# Fitting a minibinder to an elongation factor Tu-like protein

How do you grip a surface where oily side chains lie among charges and exposed loop backbone? Covering the oily parts is favorable, but any polar group covered along with them needs a partner to replace its water. That is the problem posed by this site on an elongation factor Tu-like protein from Propionibacteriales.

Here is the target, possibly a single domain: MTSMGKFIFEIRDAFDPLDGYEGDVTLAGVRVDYDGDSLAVGDTLLVPVSGGRTVRSTVAQFPLTSFTDRDLRAISVVGVTAADVLIGSRAERATD

And here is our 85-residue starting binder: SEKEFEKAFKPVKKLLSVYLRVKFLGEGLSPEEAKAATKEEMKKVEKMSKKKRKKAIKIYEKSTKGIPGRGNKKDLEEILELAAQ

Backbone model:
Amino acid sequence: MTSMGKFIFEIRDAFDPLDGYEGDVTLAGVRVDYDGDSLAVGDTLLVPVSGGRTVRSTVAQFPLTSFTDRDLRAISVVGVTAADVLIGSRAERATD
Amino acid sequence: SEKEFEKAFKPVKKLLSVYLRVKFLGEGLSPEEAKAATKEEMKKVEKMSKKKRKKAIKIYEKSTKGIPGRGNKKDLEEILELAAQ
């Protein structure tokens, strides 16, 4: 499958991962639009940062799996730090 | 051993902290408020008796199904309820 579905995630908070978790930052937030395959470990997530730039990050871990209360999710990624993330911005899965 | 047991509880605490941060954000708290509220709830978890911590570890292991850092809401809430007793 060469096509990946849409995944858009509104970032409500970003914090350093807790001890023993993979990644450089944990992004907490809400799925706001999605289609196709679920976001997976290894996927590229495009994260807005200060200065109008977008950083390519790699999904490293999902600390919570069956979070049934709305579309709340926690996503740990590599390639961006908590200090750089724009709270309130929308990250999206990169497609080929 | 006691040392091995405490090592087993550490990942339980870490996952609960992440869960609580996300939960409070979903309830409308700011990031700063969610961090503070999580810290308060984790005080109860830190005070759990050895017996309660042992039970919490079992719930955690069932919830994650052997995949570290993967838990579900129902099981994590069960641990938090146990901590509040």

All the structures and binding effects we discuss are computed, and only experiments could confirm them.

At the start, the binder's first helix lies across the target's Phe15, Leu18, Leu64 and Phe67 and reaches its Asp13, while a binder loop meets the target's Pro63 and Thr65. Every mutation is in the binder.

## 1. Position 71

We begin with glycine 71 to glutamate. The glycine's backbone hydrogen-bonds to the target's Pro63 and Thr65. Compared with the starting design, this mutation is predicted to reduce affinity. No reliable binding geometry emerges; perhaps this loop needs glycine's small size or flexibility.

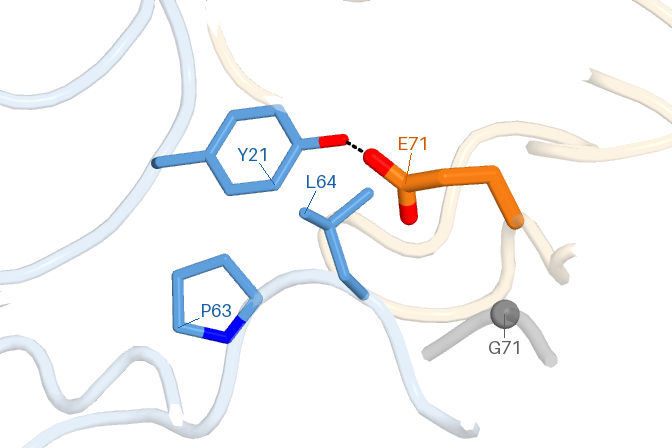
Glycine 71 to glutamate near target Tyr21, Pro63 and Leu64, with the old side chain gray, the new one orange and target residues blue. In every panel, a dashed line is a polar contact in that particular model; only those that persist from model to model count as bonds in the text.

## 2. Positions 22, 70 and 73

Next come valine 22 to leucine, arginine 70 to tryptophan and lysine 73 to arginine. On the target, the valine contacts Leu64, Phe67 and Leu72, the arginine touches Thr65, and the lysine grazes Ser66, Thr68 and Asp69. Against the starting design, the variant ranks lower for predicted binding. Its placement is uncertain. Added bulk may crowd the interface, but we cannot single out one mutation.

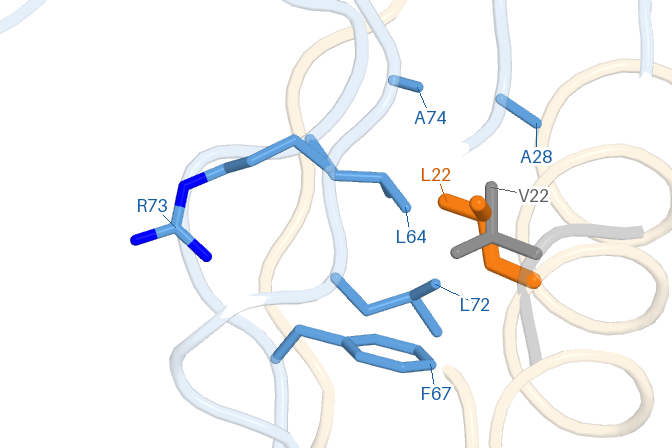
Valine 22 to leucine near target Leu64, Phe67 and Leu72.

## 3. Position 15

For leucine 15 to isoleucine, at a residue resting on the target's Pro63, binding is expected to hold about level. Isoleucine meets the target's Tyr21 and Leu64 instead, apparently trading one nonpolar contact for another. We keep leucine.

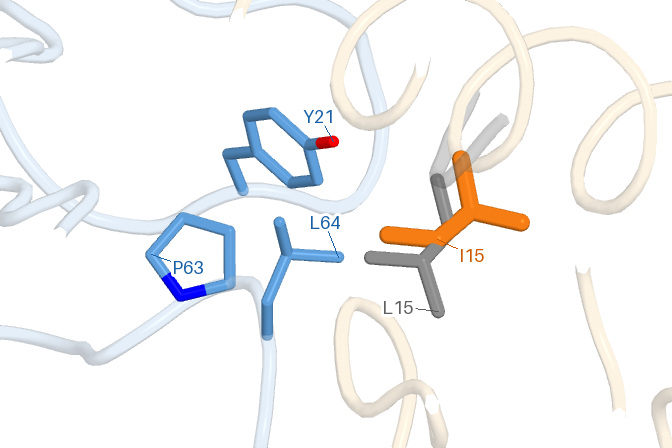
Leucine 15 to isoleucine beside target Tyr21, Pro63 and Leu64.

## 4. Positions 15, 21 and 25

Here we examine leucine 15 to valine, arginine 21 to phenylalanine and leucine 25 to glutamate. Leu15 touches the target's Pro63, Arg21 lies against its Phe15 and forms a salt bridge with its Asp13, and Leu25 also touches that aspartate. Predicted binding is greatly diminished, with no dependable arrangement of the complex. Removing a positive partner while adding an acid near the target's Asp13 is a plausible cause.

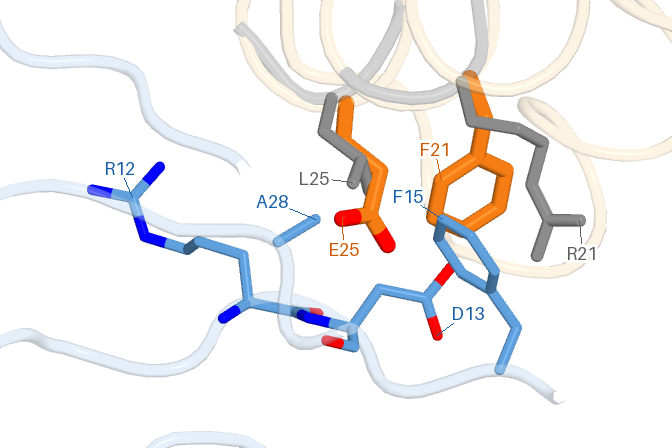
Arginine 21 to phenylalanine and leucine 25 to glutamate, laid onto the earlier design's pose near target Arg12, Asp13 and Phe15.

## 5. Position 73

Now take lysine 73 to tyrosine, in the fourth helix, where lysine only brushes the target's Ser66, Thr68 and Asp69. The predicted outcome is a gain of affinity, so we carry it forward.

Tyr73 lies against the target's Ser66, Phe67 and Thr68, and its backbone hydrogen-bonds to Ser66. The binder's Leu76 takes up contact with target Leu64 as Val22 loses it, and Gly71 gives up its bond to target Pro63. A flat, rigid ring probably covers this loop better than a flexible charged chain.

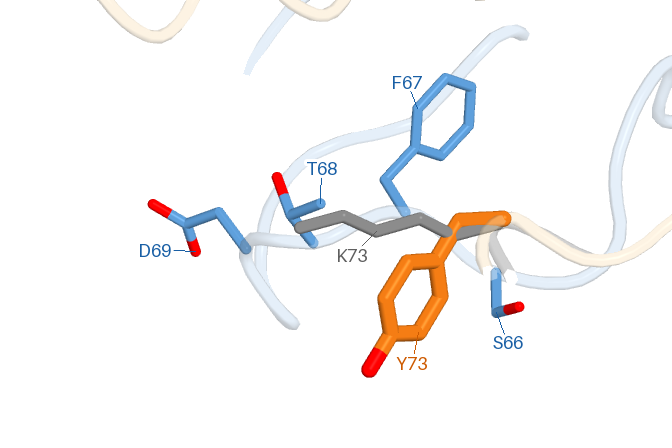
Lysine 73 to tyrosine beside target Ser66, Phe67, Thr68 and Asp69.

## 6. Position 70

The binder's Arg70 now just skims the target's Pro63 and Thr65. Arginine 70 to lysine, compared with the best design so far, is predicted to roughly preserve affinity. Lysine keeps the charge and the same faint contacts. Arginine stays.

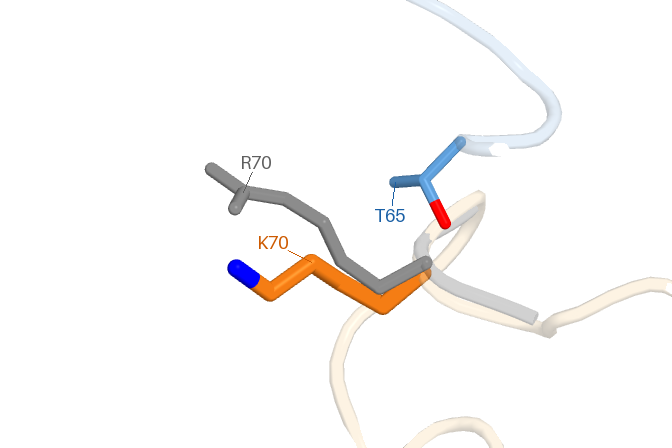
Arginine 70 to lysine near target Thr65.

## 7. Position 18

Consider valine 18 to serine, where valine nestles against the target's Phe15 and Leu18. Against the best design so far, this variant ranks lower for predicted binding. Serine reaches only Leu18, and the binder's Lys14 and Leu76 lose their contacts with target Leu18 and Leu64, respectively. A small polar side chain likely fills this oily patch poorly.

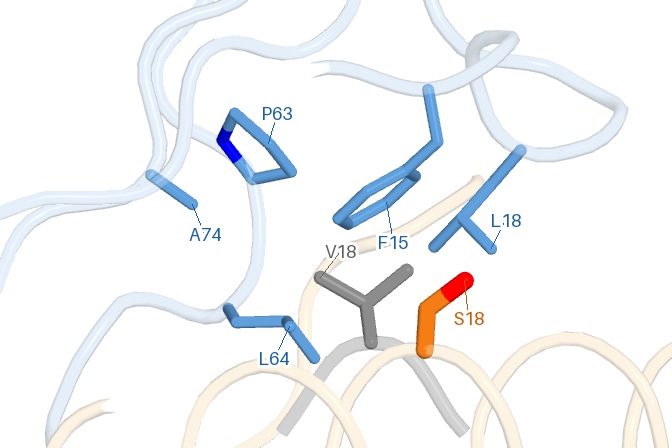
Valine 18 to serine among target Phe15, Leu18 and Leu64.

## 8. Position 72

For asparagine 72 to aspartate, at a loop residue that grazes the target's Leu64, Thr65 and Ser66, binding is expected to stay about the same. Aspartate brushes only Ser66, so its charge probably remains in water. We keep asparagine.

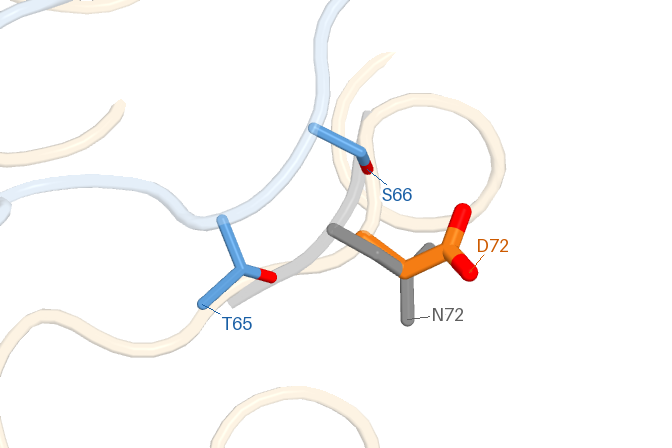
Asparagine 72 to aspartate near target Thr65 and Ser66.

## 9. Positions 12, 18 and 70

This variant combines valine 12 to isoleucine, valine 18 to threonine and arginine 70 to lysine. Val12 has no lasting target contact, Val18 touches the target's Phe15 and Leu18, and Arg70 skims its Pro63 and Thr65. Predicted binding is essentially unaffected, and we adopt none of them.

Threonine keeps the Phe15 contact, positions 12 and 70 behave as before, and the binder's Leu76 leaves target Leu64. Unlike serine, threonine shares valine's branched shape, which may explain why it is tolerated in this combination.

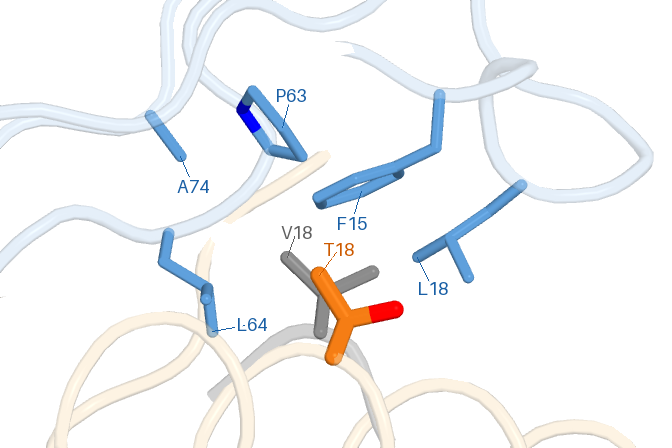
Valine 18 to threonine among target Phe15, Leu18 and Leu64.

## 10. Position 13

Next is lysine 13 to methionine, at a first-helix position with no persistent target contact. The prediction is a gain of affinity, and this becomes the best design so far. Methionine makes no lasting contact either, and the binder's Val18 loses touch with target Phe15. The contacts do not explain the gain.

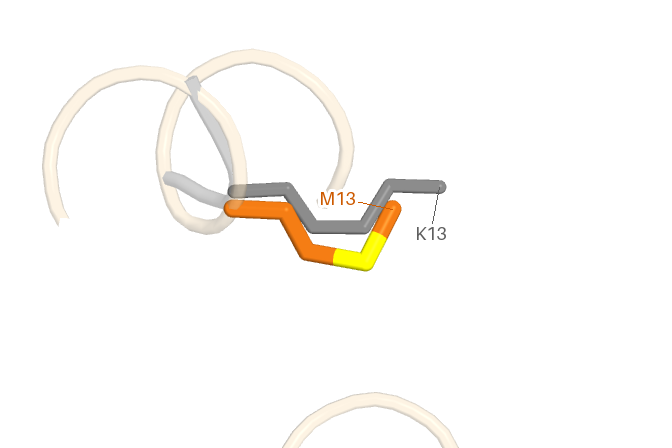
Lysine 13 to methionine, with no target residue close enough to draw.

## 11. Positions 21, 25 and 70

Now we try arginine 21 to phenylalanine, leucine 25 to alanine and arginine 70 to glutamate. Arg21 engages the target's Asp13 and Phe15, Leu25 touches its Arg12 and Asp13 and bonds to Arg12 through the backbone, and Arg70 grazes its Thr65. Compared with the best design so far, these mutations are predicted to reduce affinity sharply. The binder finds no convincing placement. Losing the salt bridge is again a suspect, though again not in isolation.

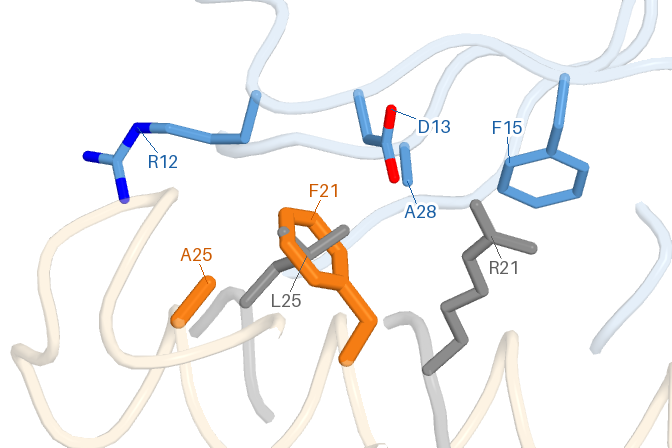
Arginine 21 to phenylalanine and leucine 25 to alanine near target Arg12, Asp13 and Phe15.

## 12. Positions 26, 72 and 76

Here we have glycine 26 to phenylalanine, asparagine 72 to tyrosine and leucine 76 to tryptophan. On the target, the glycine brushes Leu72, the asparagine skims Leu64, Thr65 and Ser66, and the leucine rests on Leu64. The variant ranks far below the best design so far for predicted binding.

Phe26 meets target Leu72 and Tyr72 meets target Thr68, but Trp76 scarcely reaches target Leu64. The binder also loses hydrogen bonds from Leu25 and Gly71, and the contact of Lys14 with target Leu18. The large rings may be pushing the surfaces out of register.

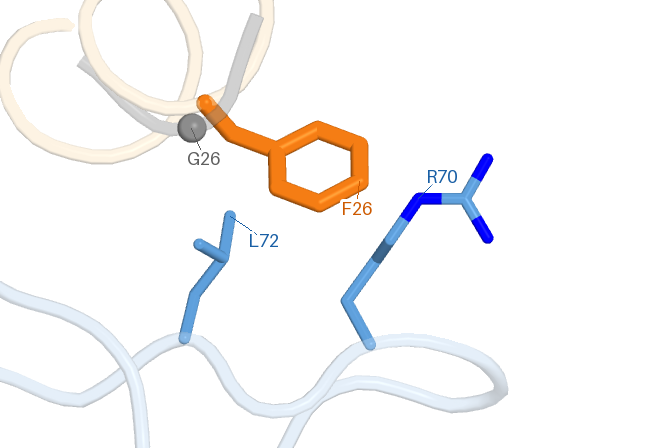
Glycine 26 to phenylalanine near target Arg70 and Leu72.

## 13. Position 26

For glycine 26 to glutamine alone, again at the residue that brushes the target's Leu72, binding is expected to fall steeply. The complex has no well-defined geometry. Together with the phenylalanine variant, this suggests that the position cannot accommodate a large side chain, polar or oily.

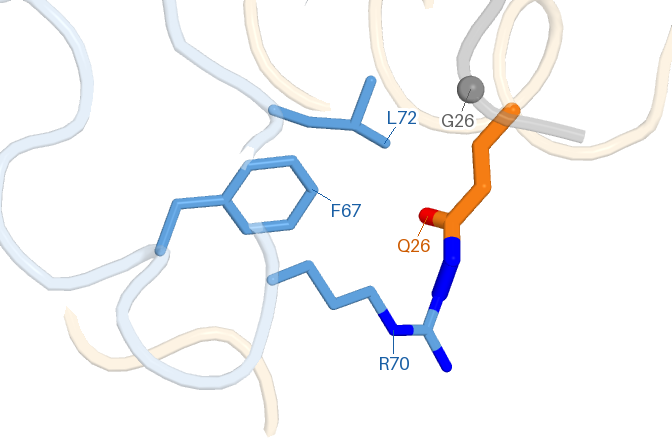
Glycine 26 to glutamine near target Phe67, Arg70 and Leu72.

## 14. Position 73

Let us examine tyrosine 73 to phenylalanine, in the ring lying on the target's Ser66, Phe67 and Thr68. Predicted binding is diminished. Phenylalanine touches the same residues, and the binder's Val18 even regains target Phe15. The hydroxyl seems to matter, perhaps by suiting this partly polar surface, but the contacts do not show how.

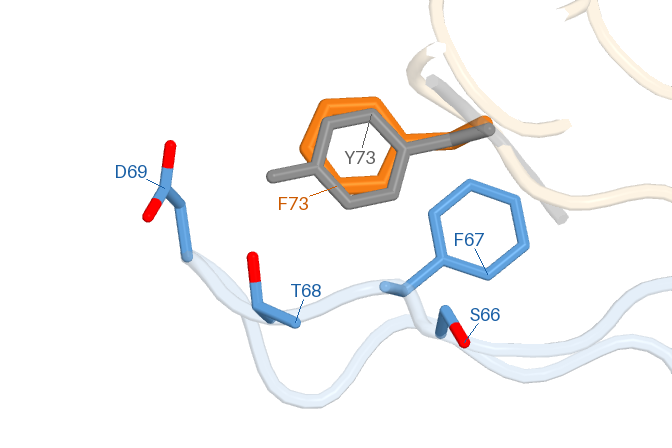
Tyrosine 73 to phenylalanine beside target Ser66, Phe67, Thr68 and Asp69.

## 15. Position 70

We return to arginine 70 to lysine, with the arginine now grazing only the target's Thr65. The predicted outcome is little change in affinity. Lysine holds no steady contact, which fits a peripheral position. Arginine remains.

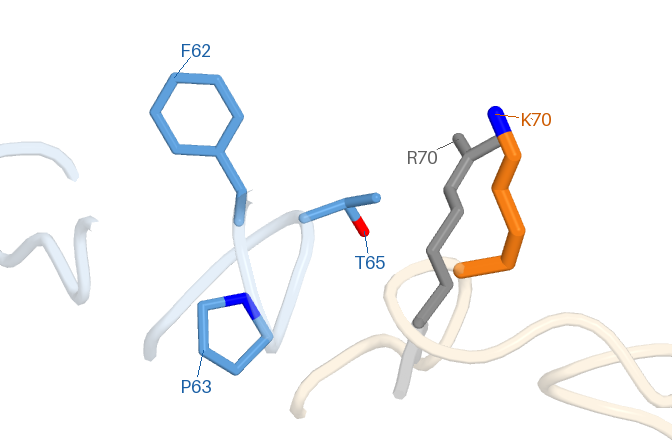
Arginine 70 to lysine near target Phe62, Pro63 and Thr65.

## 16. Positions 21, 31 and 71

Take arginine 21 to glutamate, proline 31 to lysine and glycine 71 to asparagine. Arg21 engages the target's Asp13 and Phe15, Pro31 touches that aspartate from the second helix, and Gly71 hydrogen-bonds to target Thr65. Relative to the best design so far, the combination is predicted to reduce affinity greatly.

Glu21 puts a negative charge beside target Asp13, although Lys31 supplies a new salt bridge to it. Asn71 touches target Leu64 in place of bonding to Thr65. The binder's Val18 and Pro68 gain contacts, while Leu76 loses target Leu64. Charge repulsion and a disturbed loop could both contribute.

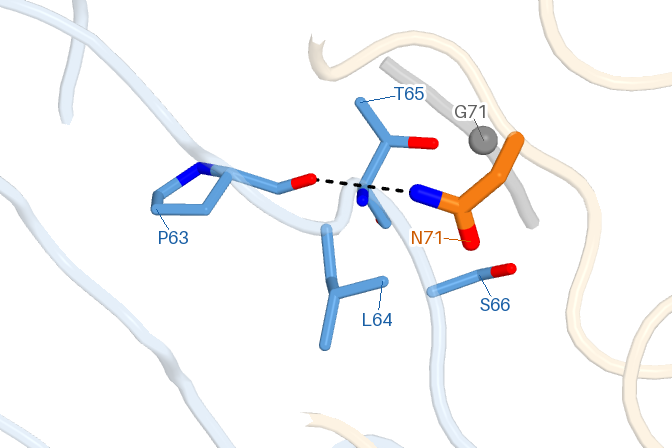
Glycine 71 to asparagine beside target Pro63, Leu64, Thr65 and Ser66.

## 17. Positions 31, 73 and 76

Next are proline 31 to asparagine, tyrosine 73 to lysine and leucine 76 to glycine. On the target, these residues cover Asp13, the stretch from Ser66 to Thr68, and Leu64, respectively. Against the best design so far, the variant ranks far lower for predicted binding, and its placement is unresolved. Undoing the tyrosine probably contributes, and glycine may both remove packing and loosen the fourth helix.

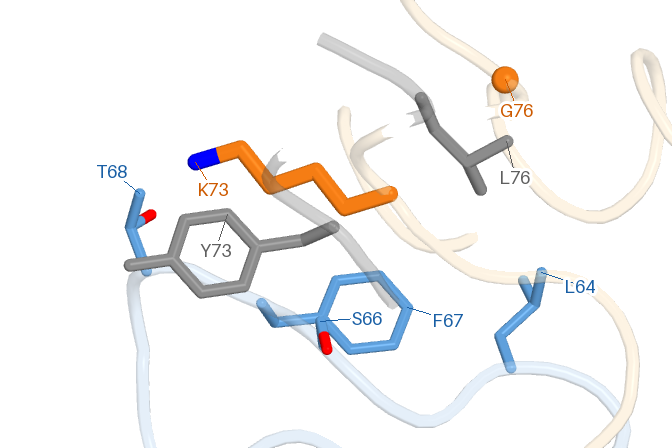
Tyrosine 73 to lysine and leucine 76 to glycine near target Leu64, Ser66, Phe67 and Thr68.

## 18. Positions 11, 48 and 67

For proline 11 to lysine, methionine 48 to leucine and isoleucine 67 to asparagine, all at residues without steady target contacts, binding is expected to rise substantially. We carry all three forward.

The new residues make no lasting contacts either, but the backbone hydrogen bond to target Thr65 passes from the binder's Gly71 to Gly69. Removing proline may steady the first helix, and asparagine may reshape the loop, though we cannot apportion the credit.

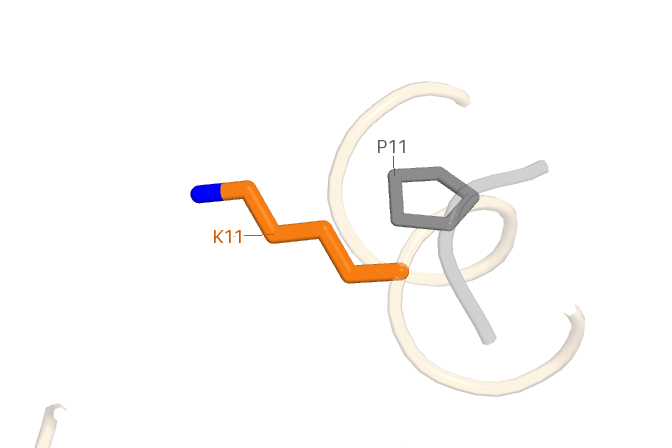
Proline 11 to lysine, with no target residue close enough to draw.

## 19. Position 67

Here we examine asparagine 67 to leucine, at a loop residue that stays clear of the target. Predicted binding is greatly diminished. Leucine also stays clear, but hydrogen bonding to target Thr65 switches from Gly69 back to Gly71, and the binder's Lys14 loses target Tyr21. This suggests that asparagine helps indirectly, by favoring a particular loop shape.

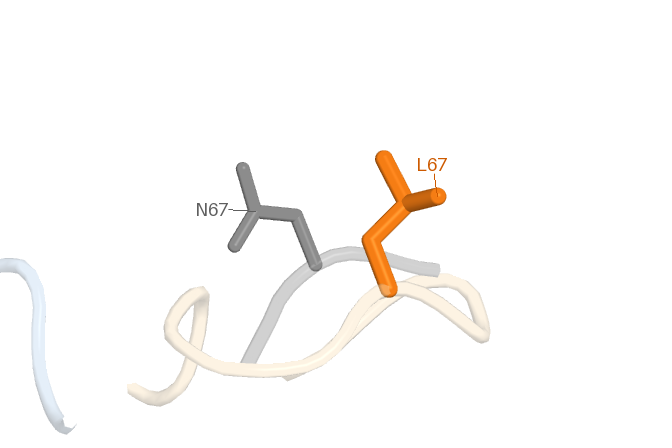
Asparagine 67 to leucine, with no target residue close enough to draw.

## What this target wants

The best design overall is variant 18, which carries proline 11 to lysine, lysine 13 to methionine, methionine 48 to leucine, isoleucine 67 to asparagine and lysine 73 to tyrosine. It is predicted to bind far better than the start, with a confidently modelled interface.

Its sequence is: SEKEFEKAFKKVMKLLSVYLRVKFLGEGLSPEEAKAATKEEMKKVEKLSKKKRKKAIKIYEKSTKGNPGRGNYKDLEEILELAAQ

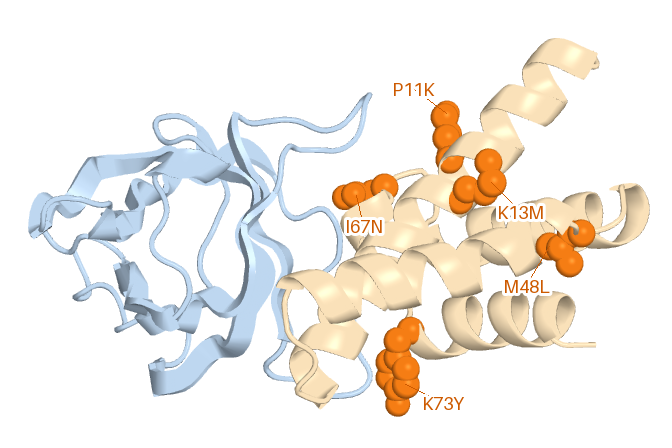
The final complex, with the target pale blue, the binder pale orange and side chains that differ from the start as orange spheres.

The predictions favor a nonpolar binder face, with Leu15, Tyr19, Val22 and Leu76 covering the target's Leu64, Phe67 and Leu72, and a branched residue at position 18 against its Leu18. They favor tyrosine over lysine or phenylalanine at binder position 73, along the target's Ser66 to Thr68.

Positive side chains answer the target's acids: Lys14 pairs with its Asp19, and Arg21 with its Asp13, flanked by the binder's Leu25 and Pro31. Every variant lacking Arg21 is predicted to bind far worse, though each carries other mutations too.

Finally, the predictions favor keeping glycine at binder positions 26 and 71, and asparagine at 67, in the loop whose backbone meets target Thr65. They argue against large side chains at 26, serine at 18, leucine at 67 and, more tentatively, acids beside the target's Asp13.